# Fitting a minibinder to a Dielma fastidiosa glycosidase

Tryptophan rings, exposed backbone and acidic side chains make an awkward surface to bind. The rings favor cover from water, while polar groups cost energy to bury unless they find partners. That is the problem posed by this site on mannosyl-glycoprotein endo-beta-N-acetylglucosaminidase from Dielma fastidiosa.

Target sequence: MSSAETRIDENHTPLDAISSRLTPLSGLEFYEMATDYGIDASFALATWAWETGWGTSELWLNSNNPAGITCGDVYCSYDSQKQGLQAMFNLMRYYVNELGRNTVASVREKWSESEDAEMIVQIMEEIHGPNKSS

The starting binder has 65 residues and three helices: MRIADLSREERKELSRTLQARDKAKGITDQSERNEVTKLHLIRNGLLEGDPDEAEERYLRRQRAR

Predicted starting complex, target first:
């Protein structure tokens, strides 16, 4: 069940759900990163998809930045997509472990400052593979 | 799922096409840009989904603004 109160502070999303979707890197590598950082893989994937326009943004393609992560007054630039994703997961882990933000809503409130948690939830539902098209 | 089949260079070409669309239509809001992008990808078979539902959802959000 995906809602804005869904816990994201450990991975509850199976590899099959992730590997059947559009992912940065391989589905296996993305799944393993999520597990290693203690973050729900569907939440992380939904965040990447929303922030990068499903991988089409210039920030992702040219600067390897998967989520609009800022370095001071500018967007961060990373040497590889893997390094950008590691920075994203590390920031998510910081929110969970240091700020106590362990749900979709609580993370997105700080992350985005806009009210976009419902968009993240919708994408997470799509990743978990409910019936297509309602 | 079809976008996953694109090479990095093909994705960059797609990105330039979408940027041209955004400029021509005056789309500057990132959330609006992402929703129009999702609709485009679904309509062209690059992302799984129902294009009629995606269009309806996009239009509903625009009316709520």
């Amino acid at each position: 069940m995906s809602s804005a109160e869904t816990r994201i502070d450990e991975n509850h999303t199976p590899l099959d759900a992730i590997s059947s979707r559009l992912t940065p890197l391989s589905g296996l590598e993305f799944y393993e990163m999520a597990t290693d950082y203690g973050i729900d893989a569907s939440f992380a994937l939904a965040t990447w998809a929303w922030e990068t326009g499903w991988g089409t943004s210039e920030l992702w393609l040219n600067s390897n930045n998967p989520a609009g992560i800022t370095c001071g007054d500018v967007y961060c630039s990373y040497d590889s997509q893997k390094q950008g994703l590691q920075a994203m997961f590390n920031l998510m882990r910081y929110y969970v472990n240091e700020l106590g933000r362990n749900t979709v809503a609580s993370v997105r409130e700080k992350w985005s400052e806009s009210e976009d948690a419902e968009m993240i939830v919708q994408i997470m539902e799509e990743i978990h593979g409910p019936n297509k098209s309602s | 799922m079809r976008i996953a089949d694109l090479s990095r260079e093909e994705r960059k070409e797609l990105s330039r096409t979408l940027q041209a669309r955004d400029k021509a239509k005056g789309i500057t809001d990132q959330s609006e840009r992402n929703e129009v992008t999702k609709l485009h990808l679904i309509r062209n078979g690059l992302l799984e989904g129902d294009p009629d539902e995606a269009e309806e959802r996009y239009l509903r959000r625009q009316r709520a603004r």

Every structure and outcome here is computed, and no affinity has been measured. A script chooses the mutations, and each mutant is compared with the baseline, the best design so far. Mutated positions always belong to the binder.

## The helices and their target partners

Does changing leucine 18 to isoleucine and arginine 57 to proline make binding tighter or looser?

Prediction: looser. In the baseline, Leu18 rests against the target's Thr56 and Arg57 against its Gln122, but the mutant cannot be placed reliably. Proline may disrupt helix 3, though either mutation could be responsible.

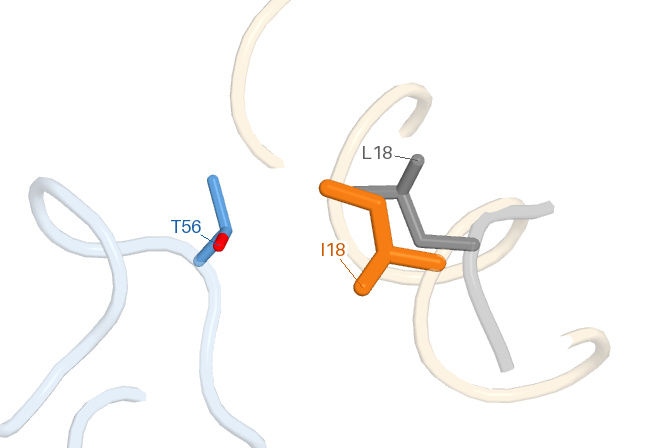
Leucine 18 to isoleucine beside the target's Thr56, with the old side chain gray, the new one orange and target residues blue. In every panel, a dashed line is a polar contact in that particular model; only those that persist from model to model count as bonds in the text.

Does arginine 33 to tyrosine weaken or strengthen the association?

Prediction: it weakens it. Arg33, in helix 2, has no lasting partner on the target, and the mutant's binding position is uncertain, so contacts do not explain this result.

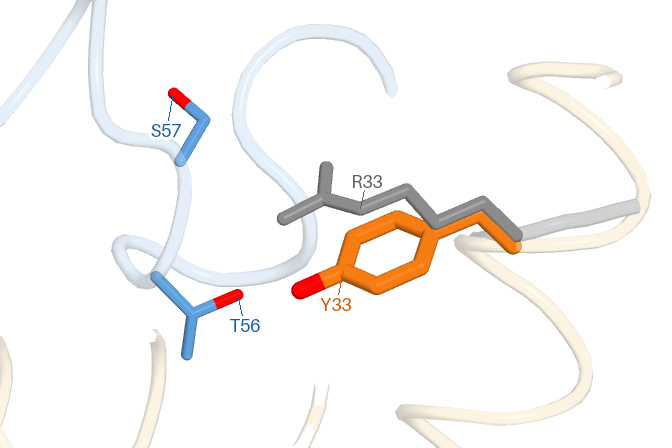
Arginine 33 to tyrosine, overlaid on the baseline pose near the target's Thr56 and Ser57.

Is combining leucine 14 to alanine, glutamine 19 to serine and arginine 57 to leucine a gain, a loss or neutral?

Prediction: a loss. The original residues lie against the target's Thr56, Glu58 and Gln122, respectively. All the replacements are shorter and may fall short of those partners, but no dependable complex emerges to confirm it.

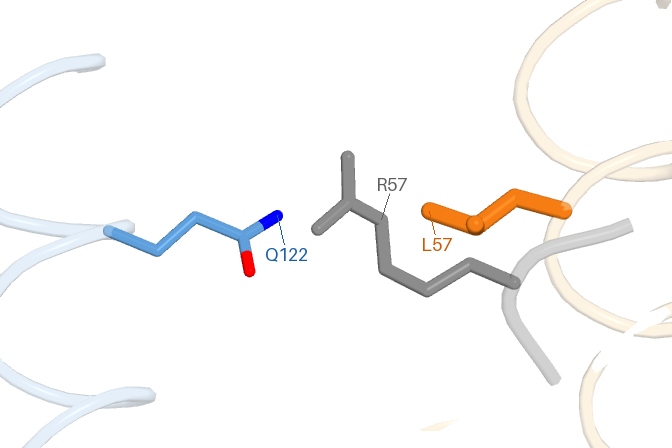
Arginine 57 to leucine beside the target's Gln122.

Does a mutant with arginine 11 to histidine and serine 15 to valine at least match the baseline?

Prediction: no, it falls short. Along helix 1, Arg11 leans on the target's Leu61, and Ser15 hydrogen bonds to the backbone of its Thr56. Valine has no hydroxyl to make that bond, a plausible cost, although the mutant's placement is unresolved.

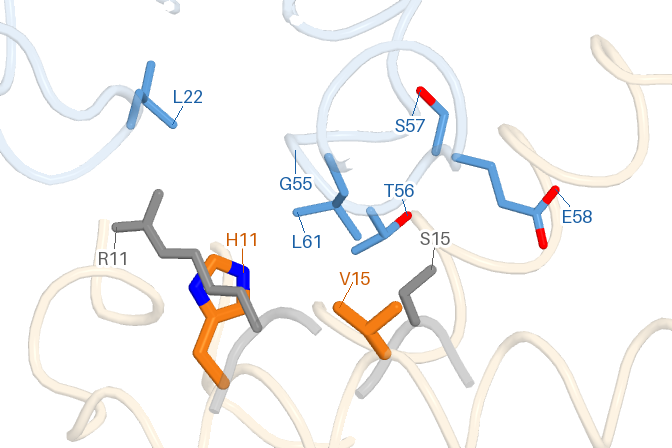
Serine 15 to valine and arginine 11 to histidine near the target's Thr56 and Leu61.

Does serine 15 to asparagine alone improve or spoil binding?

Prediction: it tends to spoil it, leaving no well-defined complex. Asparagine can hydrogen bond, so polarity alone seems insufficient. Like valine, it is bulkier than serine, which suggests that the backbone of the target's Thr56 suits a small hydroxyl group.

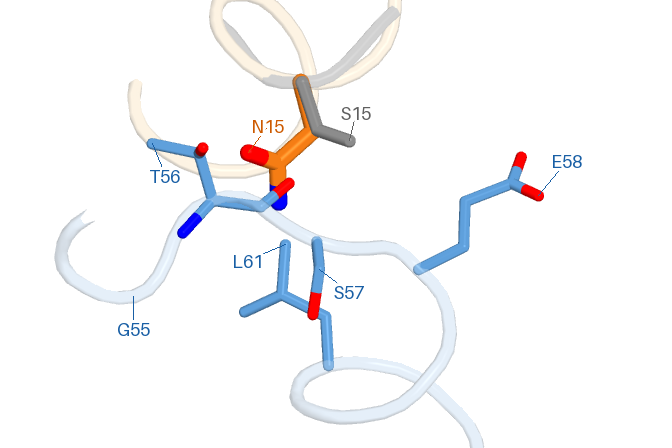
Serine 15 to asparagine, overlaid on the baseline pose near the target's Gly55, Thr56 and Ser57.

With arginine 8 to lysine and glutamate 48 to aspartate, is binding tighter or looser?

Prediction: neither, it is about the same. Arg8 in helix 1 hydrogen bonds to the backbone of the target's Leu61, and Glu48, in a loop, grazes its Lys132. Both replacements keep their charge but lose touch, so these contacts appear dispensable. The baseline stays.

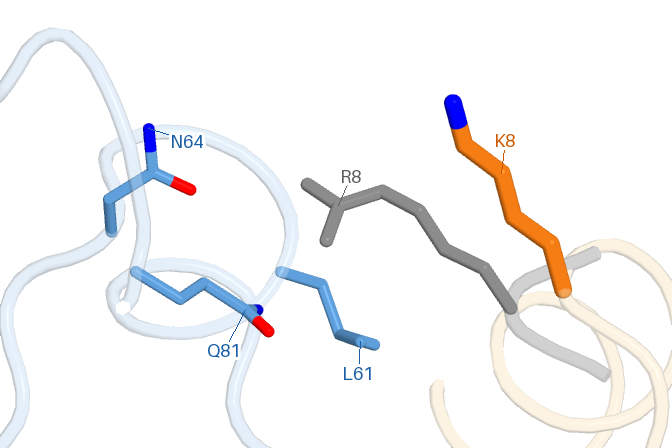
Arginine 8 to lysine near the target's Leu61, Asn64 and Gln81.

## Around the tryptophans and the neighboring loop

Do isoleucine 3 to asparagine and lysine 38 to glutamine weaken or strengthen the association?

Prediction: they weaken it. Ile3, in the opening loop, meets the target's Leu22. Lys38, in helix 2, lies against the target's Trp54 and forms a salt bridge with its Glu126. The mutant has no trustworthy placement, and losing either the greasy contact or the charge could be why.

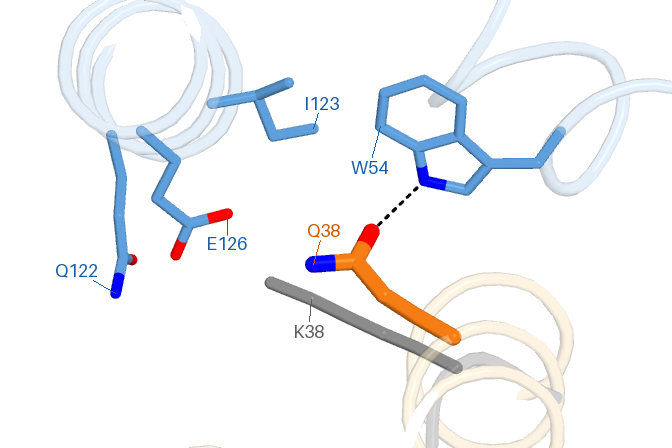
Lysine 38 to glutamine near the target's Trp54 and Glu126.

Is serine 15 to asparagine, paired with arginine 57 to histidine, a gain, a loss or neutral?

Prediction: a loss, again without a settled complex. The original residues contact the target's Thr56 and Gln122. Since Asn15 already fares worse alone, this says little about His57 except that it offers no rescue.

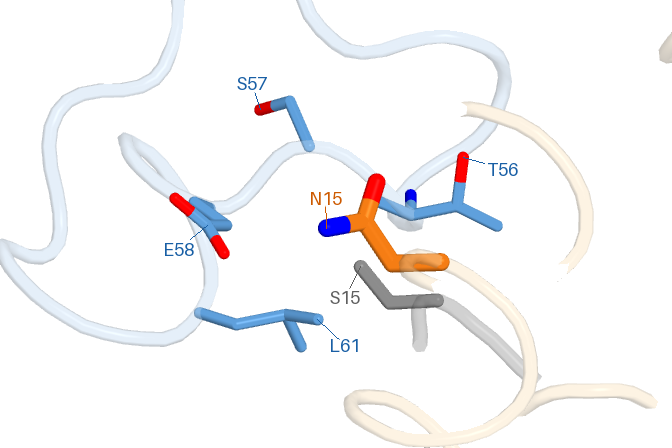
Serine 15 to asparagine near the target's Thr56, Ser57 and Glu58.

Does a mutant with asparagine 34 to lysine, lysine 38 to arginine and leucine 47 to methionine at least match the baseline?

Prediction: yes, and it far surpasses it, becoming the new baseline. Asn34's hydrogen bond to the backbone of the target's Trp50 goes, but Lys34 still lies against that residue and forms a salt bridge with the target's Glu51, despite a nearby like charge on its Arg108. Arg38 gives up Lys38's salt bridge and spreads across the target's Trp50, Trp54 and Met119. Met47, in a loop, keeps leucine's contact with Trp54.

The binder also shifts. Its Ile3 reaches the target's Trp54 and its Arg57 reaches Met119, while its Ser31 and Arg61 slip off Trp50 and Met119, respectively. Arginine's flat, charged tip suits aromatic rings, but no mutation here can take sole credit.

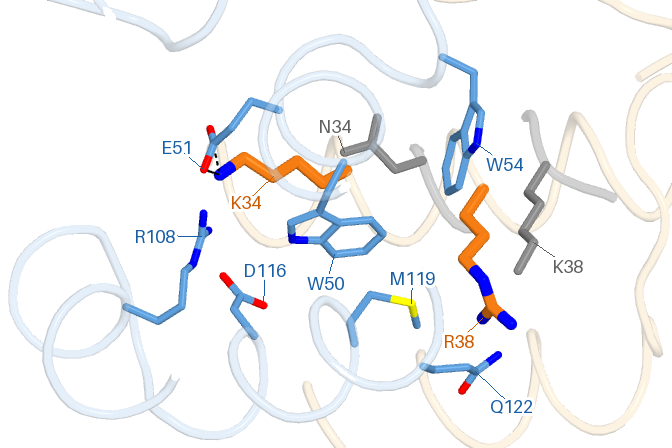
Asparagine 34 to lysine and lysine 38 to arginine near the target's Trp50, Glu51, Trp54 and Met119.

Do isoleucine 3 to lysine, glutamate 35 to isoleucine and arginine 61 to isoleucine improve or spoil binding?

Prediction: they spoil it badly. Ile3 and Glu35 sit against the target's Trp54 and Trp50, while Arg61, in helix 3, forms salt bridges with its Glu113, Glu115 and Asp116. Isoleucine cannot pair with those acids, a possible culprit, but the mutant's arrangement is too uncertain to say.

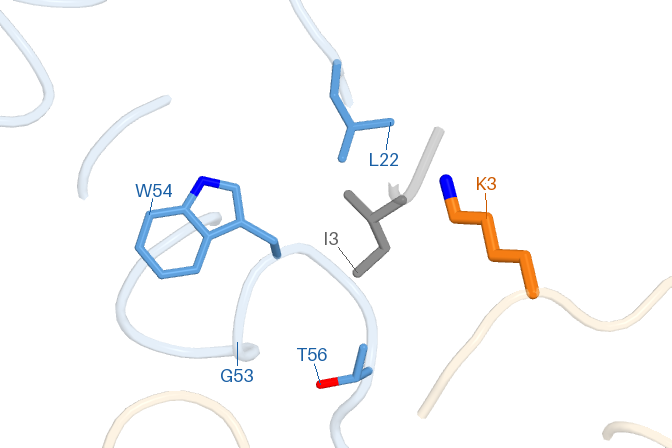
Isoleucine 3 to lysine, overlaid on the baseline pose near the target's Leu22 and Trp54.

With arginine 11 to lysine, leucine 14 to serine and leucine 41 to isoleucine, is binding tighter or looser?

Prediction: much looser, with no reliable binding position. The originals touch the target's Leu61, Thr56 and Trp54, respectively. Serine, like alanine earlier, removes most of Leu14's nonpolar bulk, which may matter, though neither is tested alone.

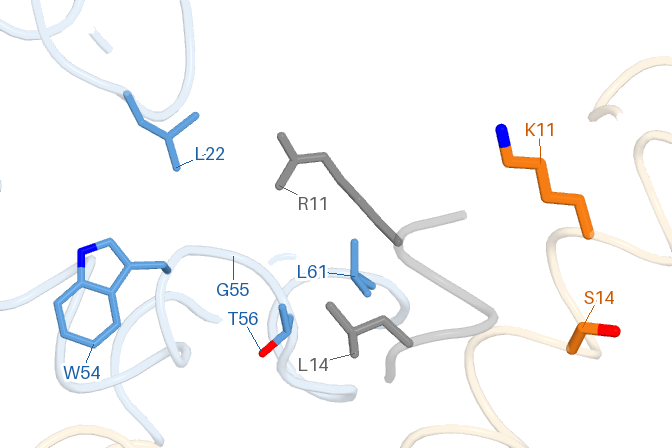
Arginine 11 to lysine and leucine 14 to serine, overlaid on the baseline pose near the target's Thr56 and Leu61.

## Helix 1 and the edge of the site

Does arginine 8 to glutamine weaken or strengthen the association?

Prediction: it strengthens it, and Gln8 joins the baseline. Arg8 by now only brushes the target's Leu61, and glutamine has no persistent partner. Elsewhere, the binder's Thr37 settles against the target's Gly53. The benefit seems indirect, and the contacts at position 8 do not account for it.

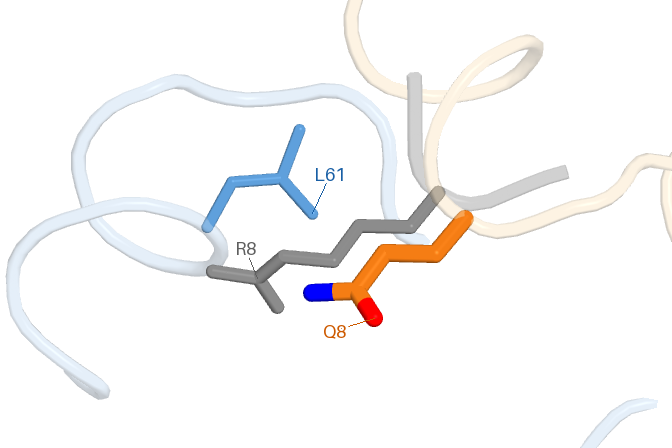
Arginine 8 to glutamine near the target's Leu61.

Is lysine 12 to methionine with glutamine 19 to lysine a gain, a loss or neutral?

Prediction: neutral, so neither is kept. Met12 makes fuller contact with the target's Leu61 than lysine does, and Lys19 swaps a hydrogen bond to its Glu58 for a salt bridge. That swap may be an even trade, since water competes for exposed charges.

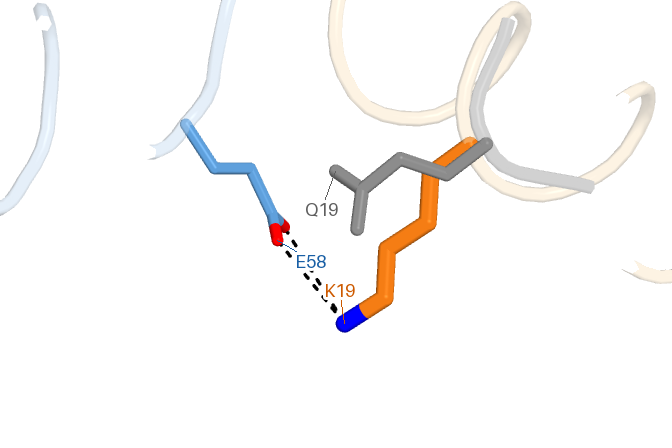
Glutamine 19 to lysine beside the target's Glu58.

## Helix 2 and the flanking contacts

Does serine 31 to leucine at least match the baseline?

Prediction: no, it falls far short. Ser31 only skims the target's Ser114, whereas leucine presses against both that residue and Trp50. More contact need not mean a better fit, and the extra bulk may crowd this spot.

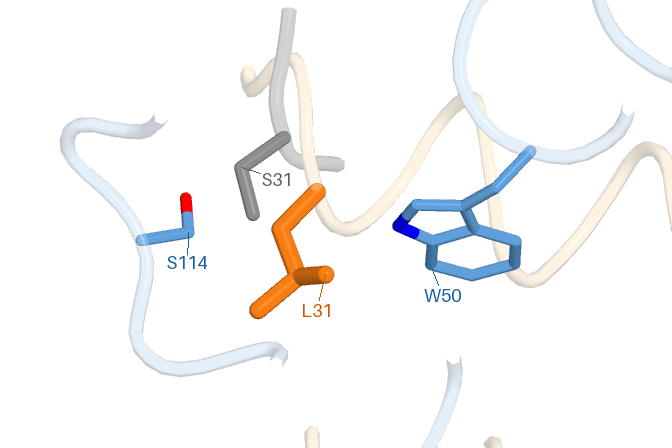
Serine 31 to leucine near the target's Trp50 and Ser114.

Do glutamine 30 to arginine and valine 36 to alanine improve or spoil binding?

Prediction: they improve it, and both enter the baseline. Gln30 hardly reaches the target's Tyr75. Arg30 lies against that ring and grips the target's Glu51 through a salt bridge and a backbone hydrogen bond. The binder's Arg61 also gains a hydrogen bond to the backbone of the target's Glu115. Position 36 stays off the interface, so Arg30 is the likelier cause, though it is not tested alone.

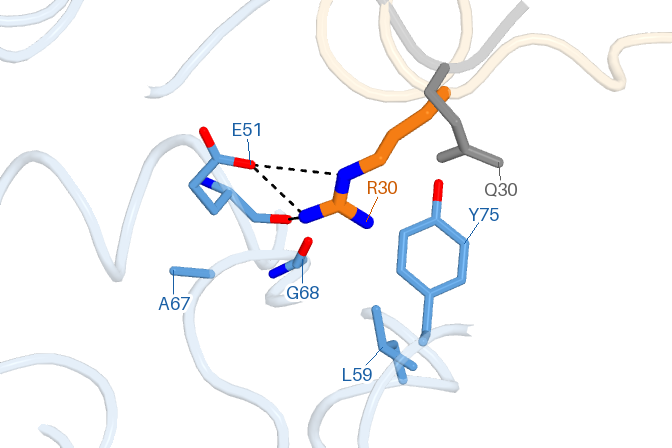
Glutamine 30 to arginine near the target's Glu51 and Tyr75.

With isoleucine 3 to valine, arginine 11 to isoleucine and glutamate 35 to arginine, is binding tighter or looser?

Prediction: looser. Val3 keeps the target's Trp54 but loses its Leu22. Ile11 trades glancing contacts for the target's Thr56, and Arg35 stays on Trp50 while adding a salt bridge to Asp116, as does the binder's Lys34. However, the binder's Arg38 leaves the target's Trp54, Arg57 leaves Met119, and Arg61 loses its backbone bond to Glu115. These losses may outweigh the additions.

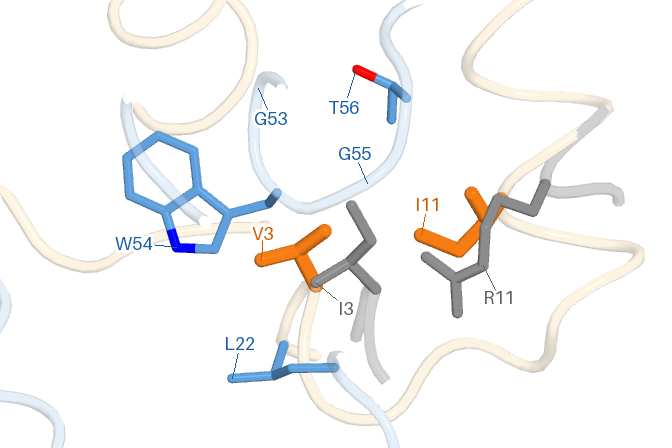
Isoleucine 3 to valine and arginine 11 to isoleucine near the target's Leu22, Trp54 and Thr56.

## What this target wants

The best design carries Gln8, Arg30, Lys34, Ala36, Arg38 and Met47. It is predicted to bind far better than the start, with a confidently modelled interface.

Final sequence: MRIADLSQEERKELSRTLQARDKAKGITDRSERKEATRLHLIRNGLMEGDPDEAEERYLRRQRAR

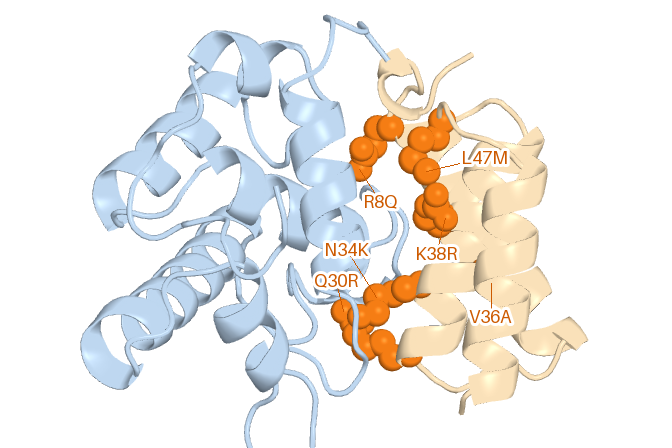
The final complex, with the target pale blue, the binder pale orange and side chains that differ from the start as orange spheres.

The predictions favor long, positive side chains on helix 2: Arg30 and Lys34 at the target's Glu51, and Arg38 across its Trp50, Trp54 and Met119. The binder's nonpolar Ile3, Leu41 and Met47 complete the cover on Trp54. On helix 1, the favored design has Leu14 and Leu18 against the target's Thr56, a small Ser15 bonding to its backbone, and glutamine over arginine at position 8. On helix 3, it keeps Arg57 and Arg61 facing the target's Met119 and Glu115. Many of these preferences rest on combined mutations and remain tentative.

The clearest things to avoid are leucine at binder position 31, asparagine at 15 and tyrosine at 33, each predicted to weaken binding on its own. The predictions also caution against adding salt bridges at the expense of existing contacts around the tryptophans.